User: How can an antibody grip a site where nonpolar side chains lie among many charged ones? The target is an ASCH domain-containing protein from Methanobacteriaceae, and the binder is an Fv.

Target sequence: MAKIAFYRVSGSKKKDKLIEVDDKYIGLQNRREGALIVKFRGPEDDLMEIHDFFQALDDAESVPVDIDSTGPVEYYFRGISPLSDETDEGLPIKTFDVTLQLRRELL

Starting Fv: VH: QVQLQQSAAELARPGASVKMSCKASGYTFTDYDMHWVKQRPGQGLEWIGYIDPENGKTEYNQNFKDKTTLTADKSSSTAYMQLNSLTSEDSAVYYCARQGLRGKLTYWGQGTLVTVSA VL: DIVLTQSPASLAVSLGQRATISCRASESLDKYDYDYLNWFQQTPGQPPKLLIYGASRLHSGVPARFSGSGSGTDFSLNIHPMEEDDTAMYFCQQSSKRPLTFGGGTKLEIK

Predicted structure:
């Protein structure tokens, strides 16, 4: 089962420096021109937990990403969408997007 | 809303087998692992194992590995647990529970009572 | 296997007062600053109901009078103010390591 691990150094004092997200919560991931765009999908409670992890990040904060235990690759946080409602096979789900970038542009 | 509907209580004799069901609704059945938990009166809660309904992968608590078989039917959105070679120690309520993020057991079925008596 | 030791085994609390239940783990439940400790409520004849996850995070729909604290190996569940509907069994549960394990439970009732 594939997993994506997202790390943060954390500007928050909360304990939570890693979230591992199973492939079941990943609707789509796309790499374009040094950006990684991840669409998360699933039930509201789990999606809120994932969303909260990213919501606490500052622009350009380091977010190393390890896809399938192949080793972490450093990205920088660029954006998060609000939670949106969607339908999957007639059932309600939540979705949101996170945009990460390989290179800093404004630091 | 997420619902896990478990099958009716079972009365069985020692040495028999029983197979109980857990029918899921309100979510995509194959997207989440299904766990099973045993509760004996006065003995607390014991984790039995889980099944990934997408591919049938299982993991068992070593204490239950030779006692139980977990299966799932995608077409009916139903998880099953079979208990073999029943003894009085198997008399308990058995719950199914759907796993959420970080392994938390968010939704539970109502339980199936198994009573083993000679 | 990770052993979770709850105390007390039984607790009676007056309406409106504070109930405190402790859970101690035989090894740290922390991984990357997240504590894999959950709290469940179980009323007679009902399945367990998730209250708290990650030691201190309130599950959706759970009243704010429930709170969790602690880290590493020592955890607490607090209920304040105590209400009649809070009479139940309470369990801690860890998901840090397989097999998943539960505390022995605490019976909470109105004094």
């Amino acid at each position: 089962m594939a997993k994506i691990a997202f790390y943060r150094v954390s500007g928050s004092k909360k304990k939570d420096k890693l979230i591992e997200v199973d492939d079941k919560y990943i609707g789509l991931q796309n790499r374009r021109e040094g950006a990684l765009i991840v669409k998360f999908r699933g039930p509201e409670d789990d999606l809120m937990e994932i969303h909260d992890f990213f919501q606490a990040l500052d622009d350009a904060e380091s977010v190393p990403v390890d896809i399938d235990s192949t080793g972490p690759v450093e990205y920088y946080f660029r954006g998060i969408s609000p939670l949106s409602d969607e339908t999957d096979e007639g059932l309600p789900i939540k979705t949101f997007d996170v945009t990460l970038q390989l290179r800093r542009e404004l630091l | 809303q997420v619902q896990l509907q478990q099958s009716a209580a079972e009365l069985a004799r020692p040495g028999a087998s029983v197979k109980m069901s857990c029918k899921a609704s309100g979510y995509t059945f194959t997207d989440y692992d299904m766990h099973w938990v045993k509760q004996r009166p006065g003995q607390g809660l014991e984790w039995i194992g889980y099944i990934d309904p997408e591919n049938g992968k299982t993991e068992y608590n070593q204490n239950f590995k030779d006692k139980t078989t977990l299966t799932a039917d995608k077409s009916s959105s139903t998880a099953y647990m079979q208990l073999n070679s029943l003894t009085s120690e198997d008399s308990a309520v058995y719950y199914c529970a759907r796993q959420g993020l970080r392994g938390k057991l968010t939704y539970w079925g109502q339980g199936t009572l198994v009573t083993v008596s000679a | 296997d990770i052993v979770l030791t709850q105390s007390p085994a039984s607790l009676a609390v007056s309406l409106g007062q504070r109930a405190t239940i402790s859970c101690r783990a035989s090894e740290s439940l922390d991984k990357y600053d997240y504590d894999y400790l959950n709290w469940f409520q179980q009323t007679p004849g009902q399945p367990p109901k998730l209250l708290i996850y990650g030691a201190s995070r309130l599950h959706s729909g759970v009243p704010a009078r429930f709170s969790g604290s602690g880290s590493g190996t020592d955890f607490s569940l607090n209920i304040h103010p105590m209400e009649e509907d809070d009479t139940a069994m309470y369990f801690c549960q860890q998901s840090s390591k397989r097999p998943l394990t539960f505390g022995g439970g605490t019976k909470l009732e109105i004094k």

Expert: It has to cover the nonpolar surface while finding partners for the charges it takes out of water. Here the target's I19, V21, Y25 and I50 share the site with acidic D46 and E49 and basic K17 and K24. Every structure and outcome that follows is a computed prediction, with no experiment behind it. Antibody residues are marked heavy-chain or light-chain and numbered sequentially along each chain.

User: Does pairing heavy-chain T28I with G100S raise binding?

Expert: It does, in the prediction, and this mutant becomes the current lead. In CDR-H1, threonine only grazes the target's D88 and L91, whereas isoleucine rests against D88. In CDR-H3, serine stays at the fringe of target Y25 and D46, like glycine. Heavy-chain K104 loses its salt bridge to D46, and light-chain Y53 its packing against target E49. The added packing at D88 may help, but neither swap is tested alone.

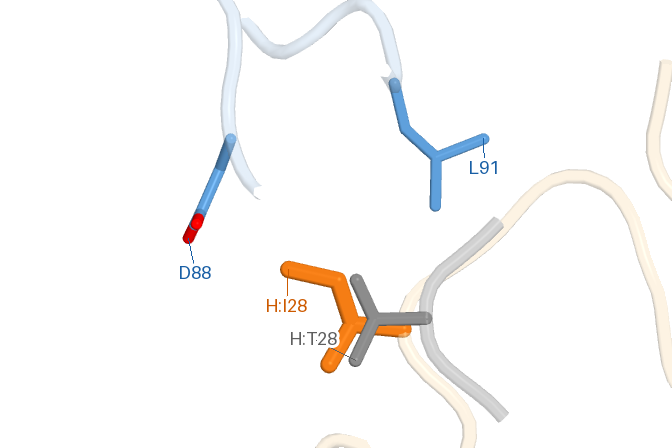
Heavy-chain T28I near target D88 and L91, with the old side chain gray, the new one orange and target residues blue. Only one of the repeated predictions is pictured each time, with dashes for its possible hydrogen bonds; only those that persist from model to model count as bonds in the text.

User: How does heavy-chain Y27E alter the interaction?

Expert: The predicted interaction is greatly diminished. This CDR-H1 tyrosine hardly reaches the target's L91, yet with glutamate the antibody cannot be placed reliably. So slight a contact doesn't explain the loss; perhaps the ring supports the loop itself.

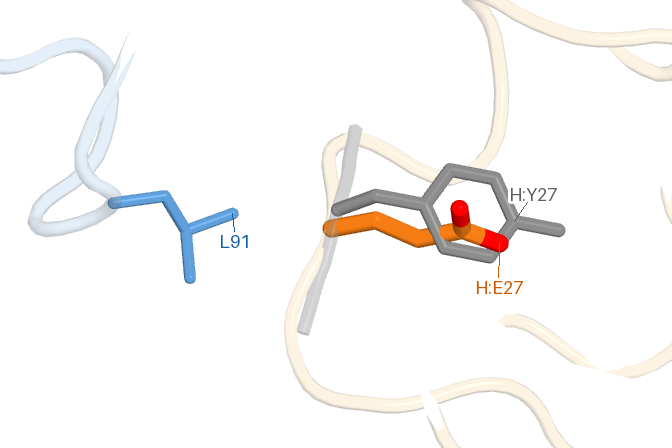
Heavy-chain Y27E overlaid on the earlier pose, beside target L91.

User: Which binds more strongly, the current lead or a mutant with heavy-chain G26F and I28T?

Expert: The current lead, by a wide computed margin. Its glycine skims the target's L91 and its isoleucine lies against D88, while the mutant has no dependable binding mode. Phenylalanine may crowd CDR-H1, and threonine may give up packing, but their effects can't be separated.

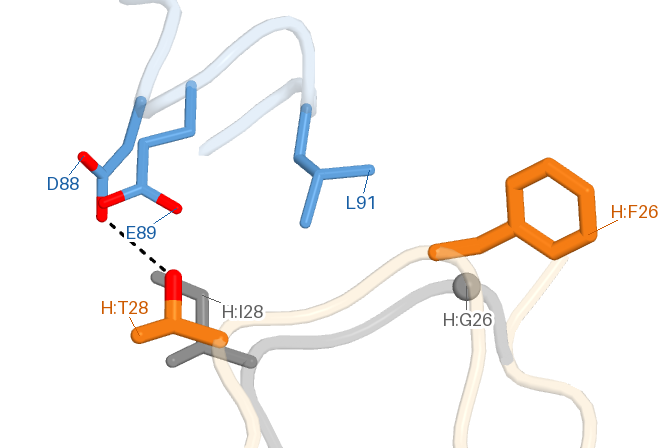
Heavy-chain G26F and I28T with target D88, E89 and L91.

User: What are heavy-chain D31E and L101H together likely to do to binding?

Expert: They are predicted to diminish it severely, leaving no convincing complex. The CDR-H1 aspartate only brushes the target's K24, but the CDR-H3 leucine nestles among target I19, V21, D46, E49 and I50, its backbone hydrogen-bonded to D46. Burying polar histidine there is a plausible cause, though D31E may contribute.

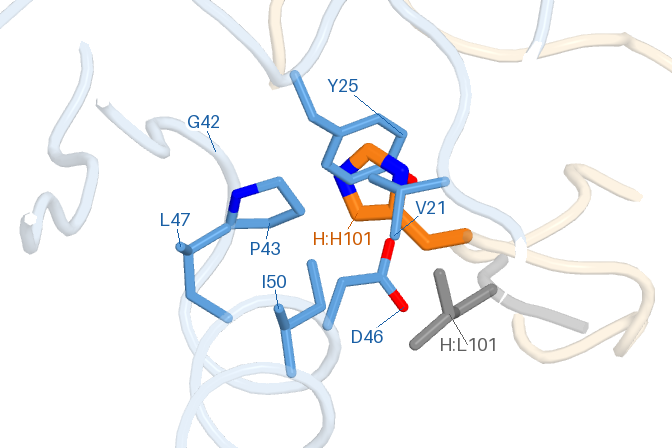
Heavy-chain L101H overlaid on the earlier pose, among target V21, Y25, D46 and I50.

User: I'm curious whether light-chain Y32V leaves the target bound more firmly.

Expert: No, far less firmly, as modelled. This CDR-L1 tyrosine lies along the target's Y7, K17 and L18, with a backbone-to-backbone hydrogen bond to K17. Valine still meets K17 and L18 but loses Y7 and that bond, suggesting that the ring's reach matters on these strands.

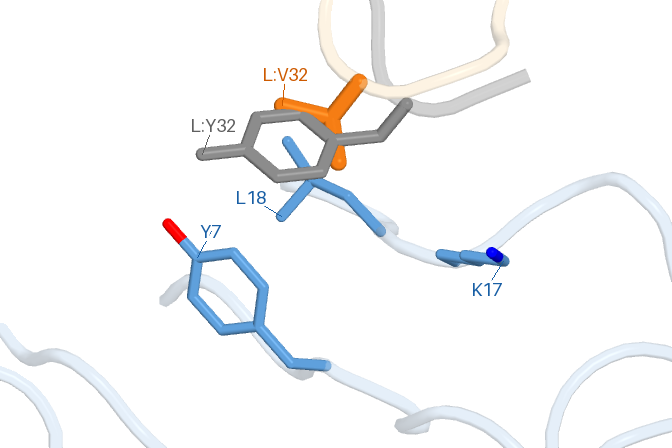
Light-chain Y32V with target Y7, K17 and L18.

User: With heavy-chain Y32H, does the antibody become less sticky toward the target?

Expert: No, it is predicted to be much stickier, and this becomes the current lead. Either CDR-H1 ring sits against the target's Y25 and P43. The gains lie elsewhere: the heavy-chain L101 backbone hydrogen-bonds to Y25, light-chain Y36 hydrogen-bonds to target E20, and light-chain R57 forms a salt bridge with target E49. The smaller ring may let the other loops settle better.

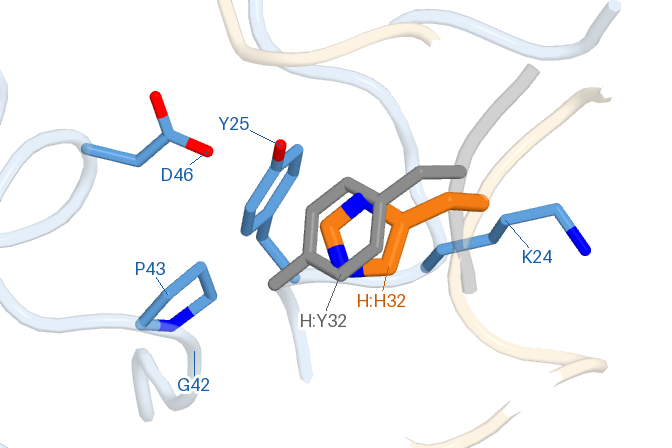
Heavy-chain Y32H with target K24, Y25, P43 and D46.

User: Does light-chain Y36K raise binding?

Expert: It doesn't; predicted binding drops steeply. The CDR-L1 tyrosine hydrogen-bonds to the target's E20. Lysine could in principle pair with that acid, but the mutant's placement is uncertain. A flexible chain may be unable to replace the ring's structural support.

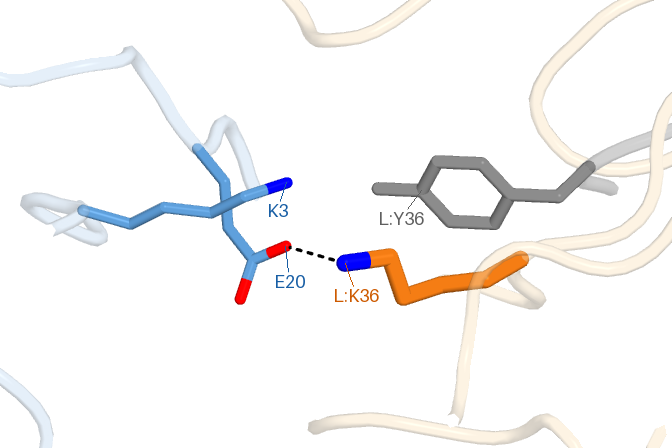
Light-chain Y36K with target K3 and E20.

User: How does heavy-chain K104R change the interaction?

Expert: It leaves the computed strength about the same, so the current lead keeps lysine. This CDR-H3 lysine forms a salt bridge with the target's E49, and arginine bridges to D46 as well. The cost of stripping water from the charges may offset that addition.

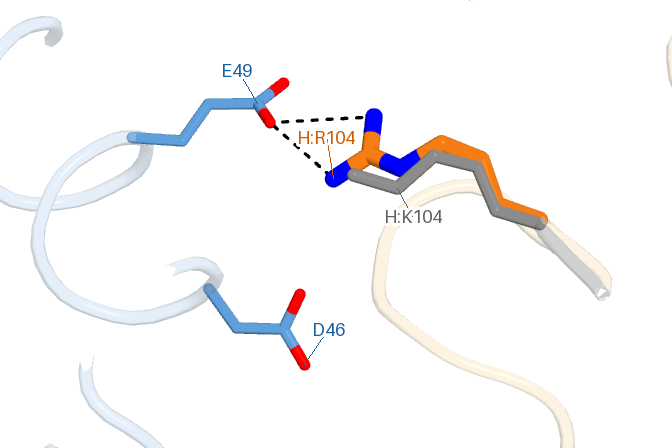
Heavy-chain K104R with target D46 and E49.

User: Rank heavy-chain K104Y against the current lead.

Expert: The current lead is predicted to bind far more strongly. Tyrosine trades the salt bridge to target E49 for a hydrogen bond and packing. Its neighbors rearrange too: among other changes, heavy-chain R98 gains a salt bridge to target D46, while heavy-chain L101 loses its packing against target V21 and E49 and its backbone bond to Y25. Since arginine is tolerated, positive charge seems important here.

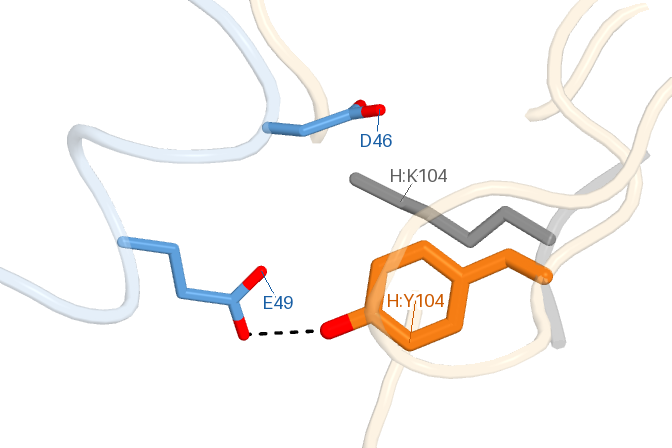
Heavy-chain K104Y beside target D46 and E49.

User: What's heavy-chain L101Y likely to do?

Expert: Sharply diminish binding, by the prediction. Leucine fits against the target's V21, D46, E49 and I50, with backbone hydrogen bonds to Y25 and D46. Tyrosine reaches I19 but loses V21 and those bonds, although light-chain Y53 gains a hydrogen bond to E49. Either the ring or its hydroxyl could be displacing the loop.

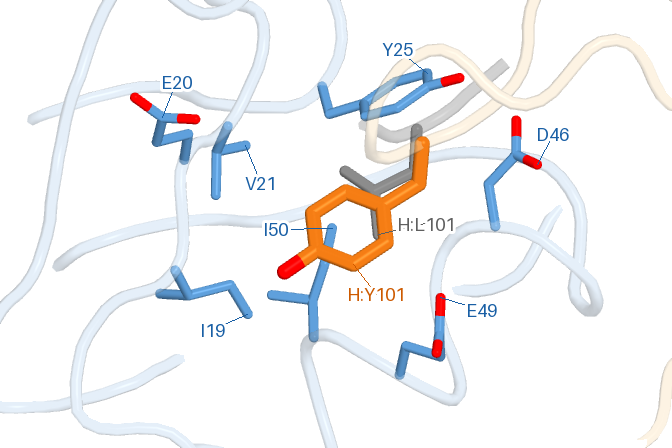
Heavy-chain L101Y among target I19, V21, Y25, D46 and I50.

User: Does heavy-chain L101W hold the target more firmly?

Expert: No, the expected hold is far weaker. Leucine's packing and backbone bonds give way to a complex with no trustworthy arrangement. Tryptophan's fused rings are probably too bulky for the space between target V21 and I50.

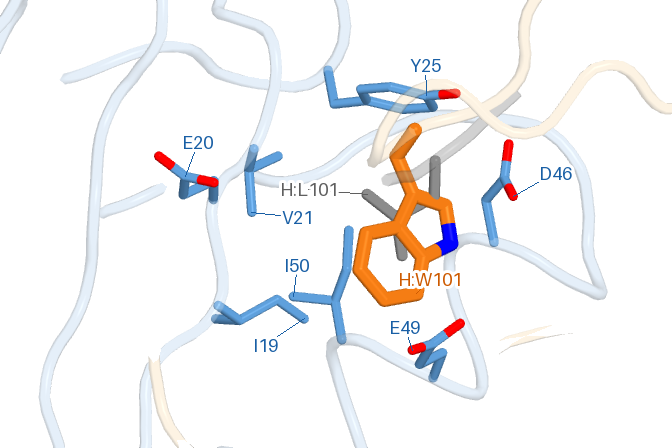
Heavy-chain L101W overlaid on the earlier pose, among target I19, V21, Y25 and I50.

User: Is the antibody less sticky with heavy-chain H32R?

Expert: Yes, much less sticky in the prediction. Arginine stays against the target's Y25, hydrogen-bonds to it and forms a salt bridge with D46, but gives up histidine's contact with P43. A compact ring apparently suits this spot better than a long charged chain, even one with polar partners.

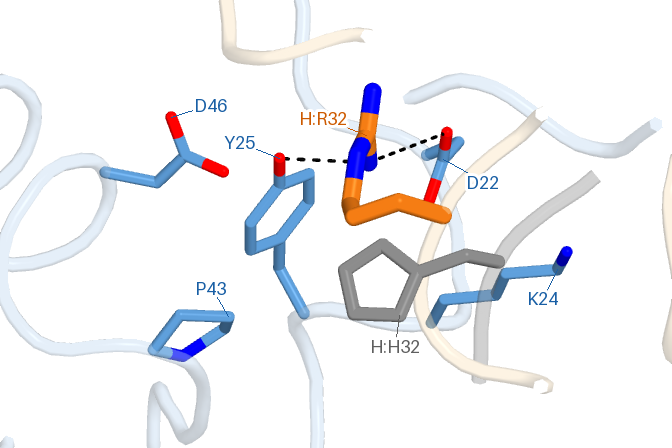
Heavy-chain H32R with target Y25, P43 and D46.

User: Say whether heavy-chain R102Y raises binding.

Expert: It doesn't; it greatly lowers modelled binding. This CDR-H3 arginine leans on the target's I19 and forms a salt bridge with E49. Tyrosine keeps only I19, and the antibody shifts: heavy-chain I28 leaves target E89, light-chain Y32 stops packing against target K17, and heavy-chain L101 loses its backbone bond to target D46. The charge pair may keep the interface aligned.

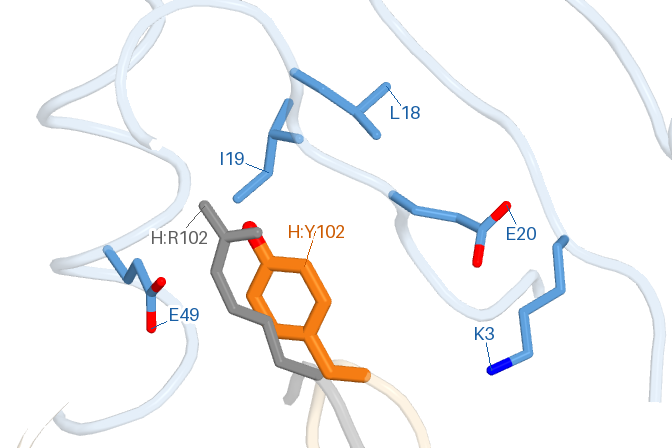
Heavy-chain R102Y with target L18, I19, E20 and E49.

User: How does heavy-chain L101E affect the interaction?

Expert: The computed interaction is drastically weakened, and no clear binding geometry emerges. In leucine's place, glutamate would bury a negative charge by the target's V21 and I50, probably repelled by D46 and E49 as well.

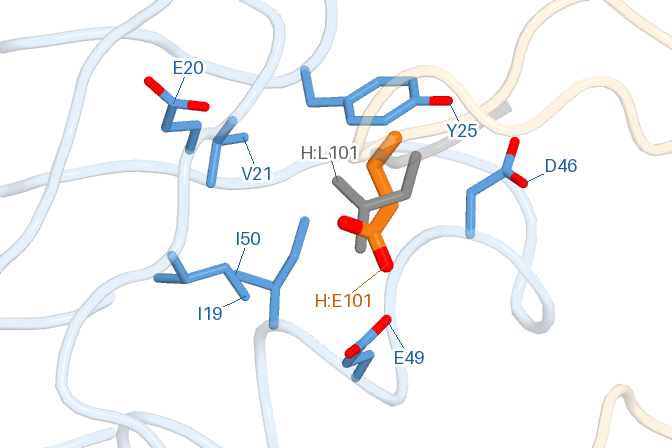
Heavy-chain L101E among target V21, D46, E49 and I50.

User: Which binds more strongly, heavy-chain R102A or the current lead?

Expert: The current lead is predicted to be far stronger. The mutant finds no reliable position, presumably because a methyl group can neither cover the target's I19 nor pair with E49 as arginine does.

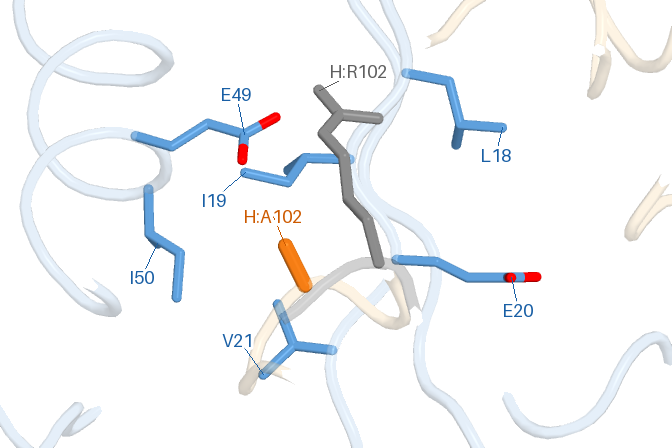
Heavy-chain R102A with target L18, I19 and E49.

User: What's heavy-chain R102I likely to do to binding?

Expert: It is expected to diminish it greatly, again leaving the complex ill-defined. Isoleucine offers nonpolar bulk for the target's I19 but no charge for E49. Together with tyrosine and alanine, it suggests that arginine's length and charge are what count.

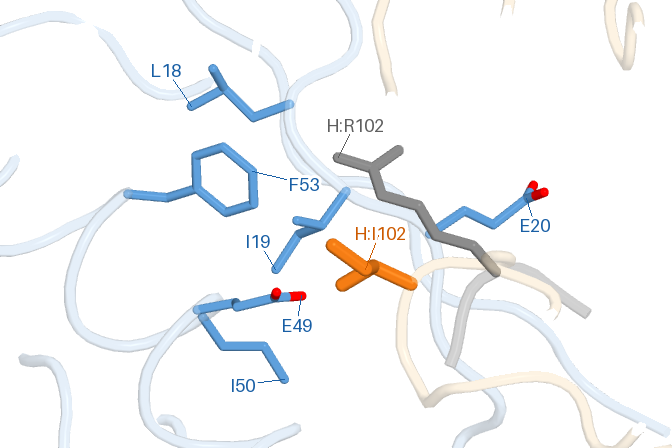
Heavy-chain R102I with target I19, E49, I50 and F53.

User: Would heavy-chain L101F leave the target more firmly bound?

Expert: Yes, more firmly in the prediction, making this the current lead. Phenylalanine keeps leucine's contacts and backbone bonds while adding packing against the target's I19 and Y25. Light-chain Y53 now rests against target E49, though heavy-chain R102 leaves I19 and light-chain Y36 loses its bond to target E20. A plain ring seems to fill the pocket, which points to the hydroxyl as tyrosine's problem.

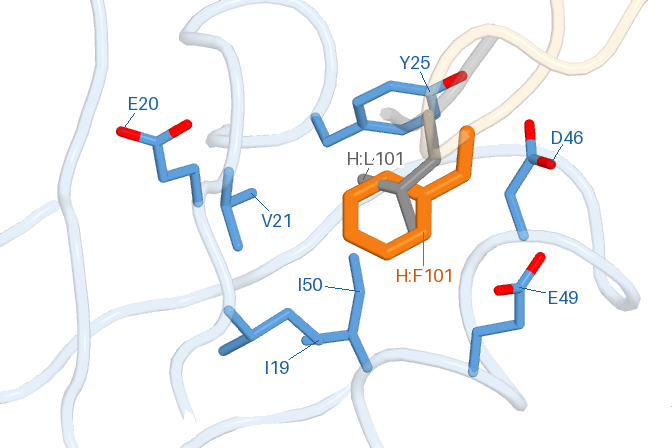
Heavy-chain L101F among target I19, V21, Y25, D46, E49 and I50.

User: Does light-chain Y34F make the antibody less sticky?

Expert: Yes, less sticky, as computed. This CDR-L1 tyrosine just skirts the target's E49, and phenylalanine just skirts D16. Heavy-chain R102 and light-chain R57 gain salt bridges to D16, while light-chain Y32 and D33 lose packing against target D16 and K15, respectively. These mixed changes don't clearly explain the decline.

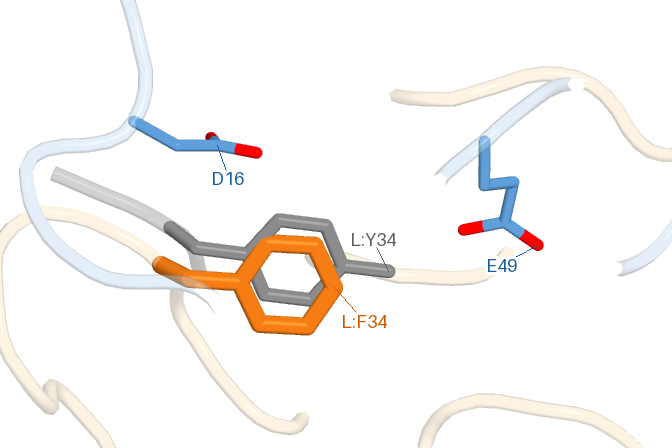
Light-chain Y34F with target D16 and E49.

User: Which design is best overall, and what does this target want?

Expert: The best carries heavy-chain T28I, Y32H, G100S and L101F. It is predicted to bind far better than the starting Fv, with a confidently modelled interface.

Final Fv: VH: QVQLQQSAAELARPGASVKMSCKASGYIFTDHDMHWVKQRPGQGLEWIGYIDPENGKTEYNQNFKDKTTLTADKSSSTAYMQLNSLTSEDSAVYYCARQSFRGKLTYWGQGTLVTVSA VL: DIVLTQSPASLAVSLGQRATISCRASESLDKYDYDYLNWFQQTPGQPPKLLIYGASRLHSGVPARFSGSGSGTDFSLNIHPMEEDDTAMYFCQQSSKRPLTFGGGTKLEIK

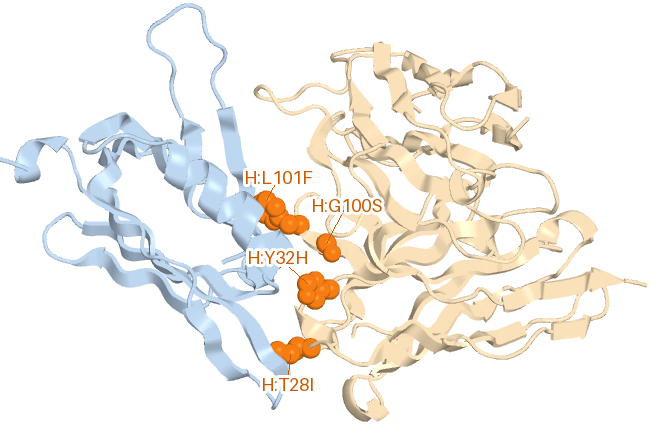
The whole final complex, with the target pale blue, the antibody pale orange and side chains that differ from the start as orange spheres.

The predictions favor a nonpolar anchor flanked by positive charges in CDR-H3. Heavy-chain F101 fills the space among the target's I19, V21, Y25 and I50, its backbone bonded to Y25 and D46. Beside it, target E49 pairs with arginine at heavy-chain 102 and lysine or arginine at 104.

Around that center, they favor a compact histidine at heavy-chain 32 against target Y25 and P43, and tyrosine at light-chain 32 along target Y7, K17 and L18. Heavy-chain I28 and S100 are supported only as a pair. Heavy-chain D31 and D52 and light-chain D33 form salt bridges with target R41, K24 and K17, respectively, though no mutant isolates their value.

They disfavor a hydroxyl, a negative charge or fused rings at the anchor, neutral replacements for its basic neighbors, and arginine at heavy-chain 32. They also favor keeping heavy-chain Y27 and light-chain Y34 and Y36, however little these touch the target.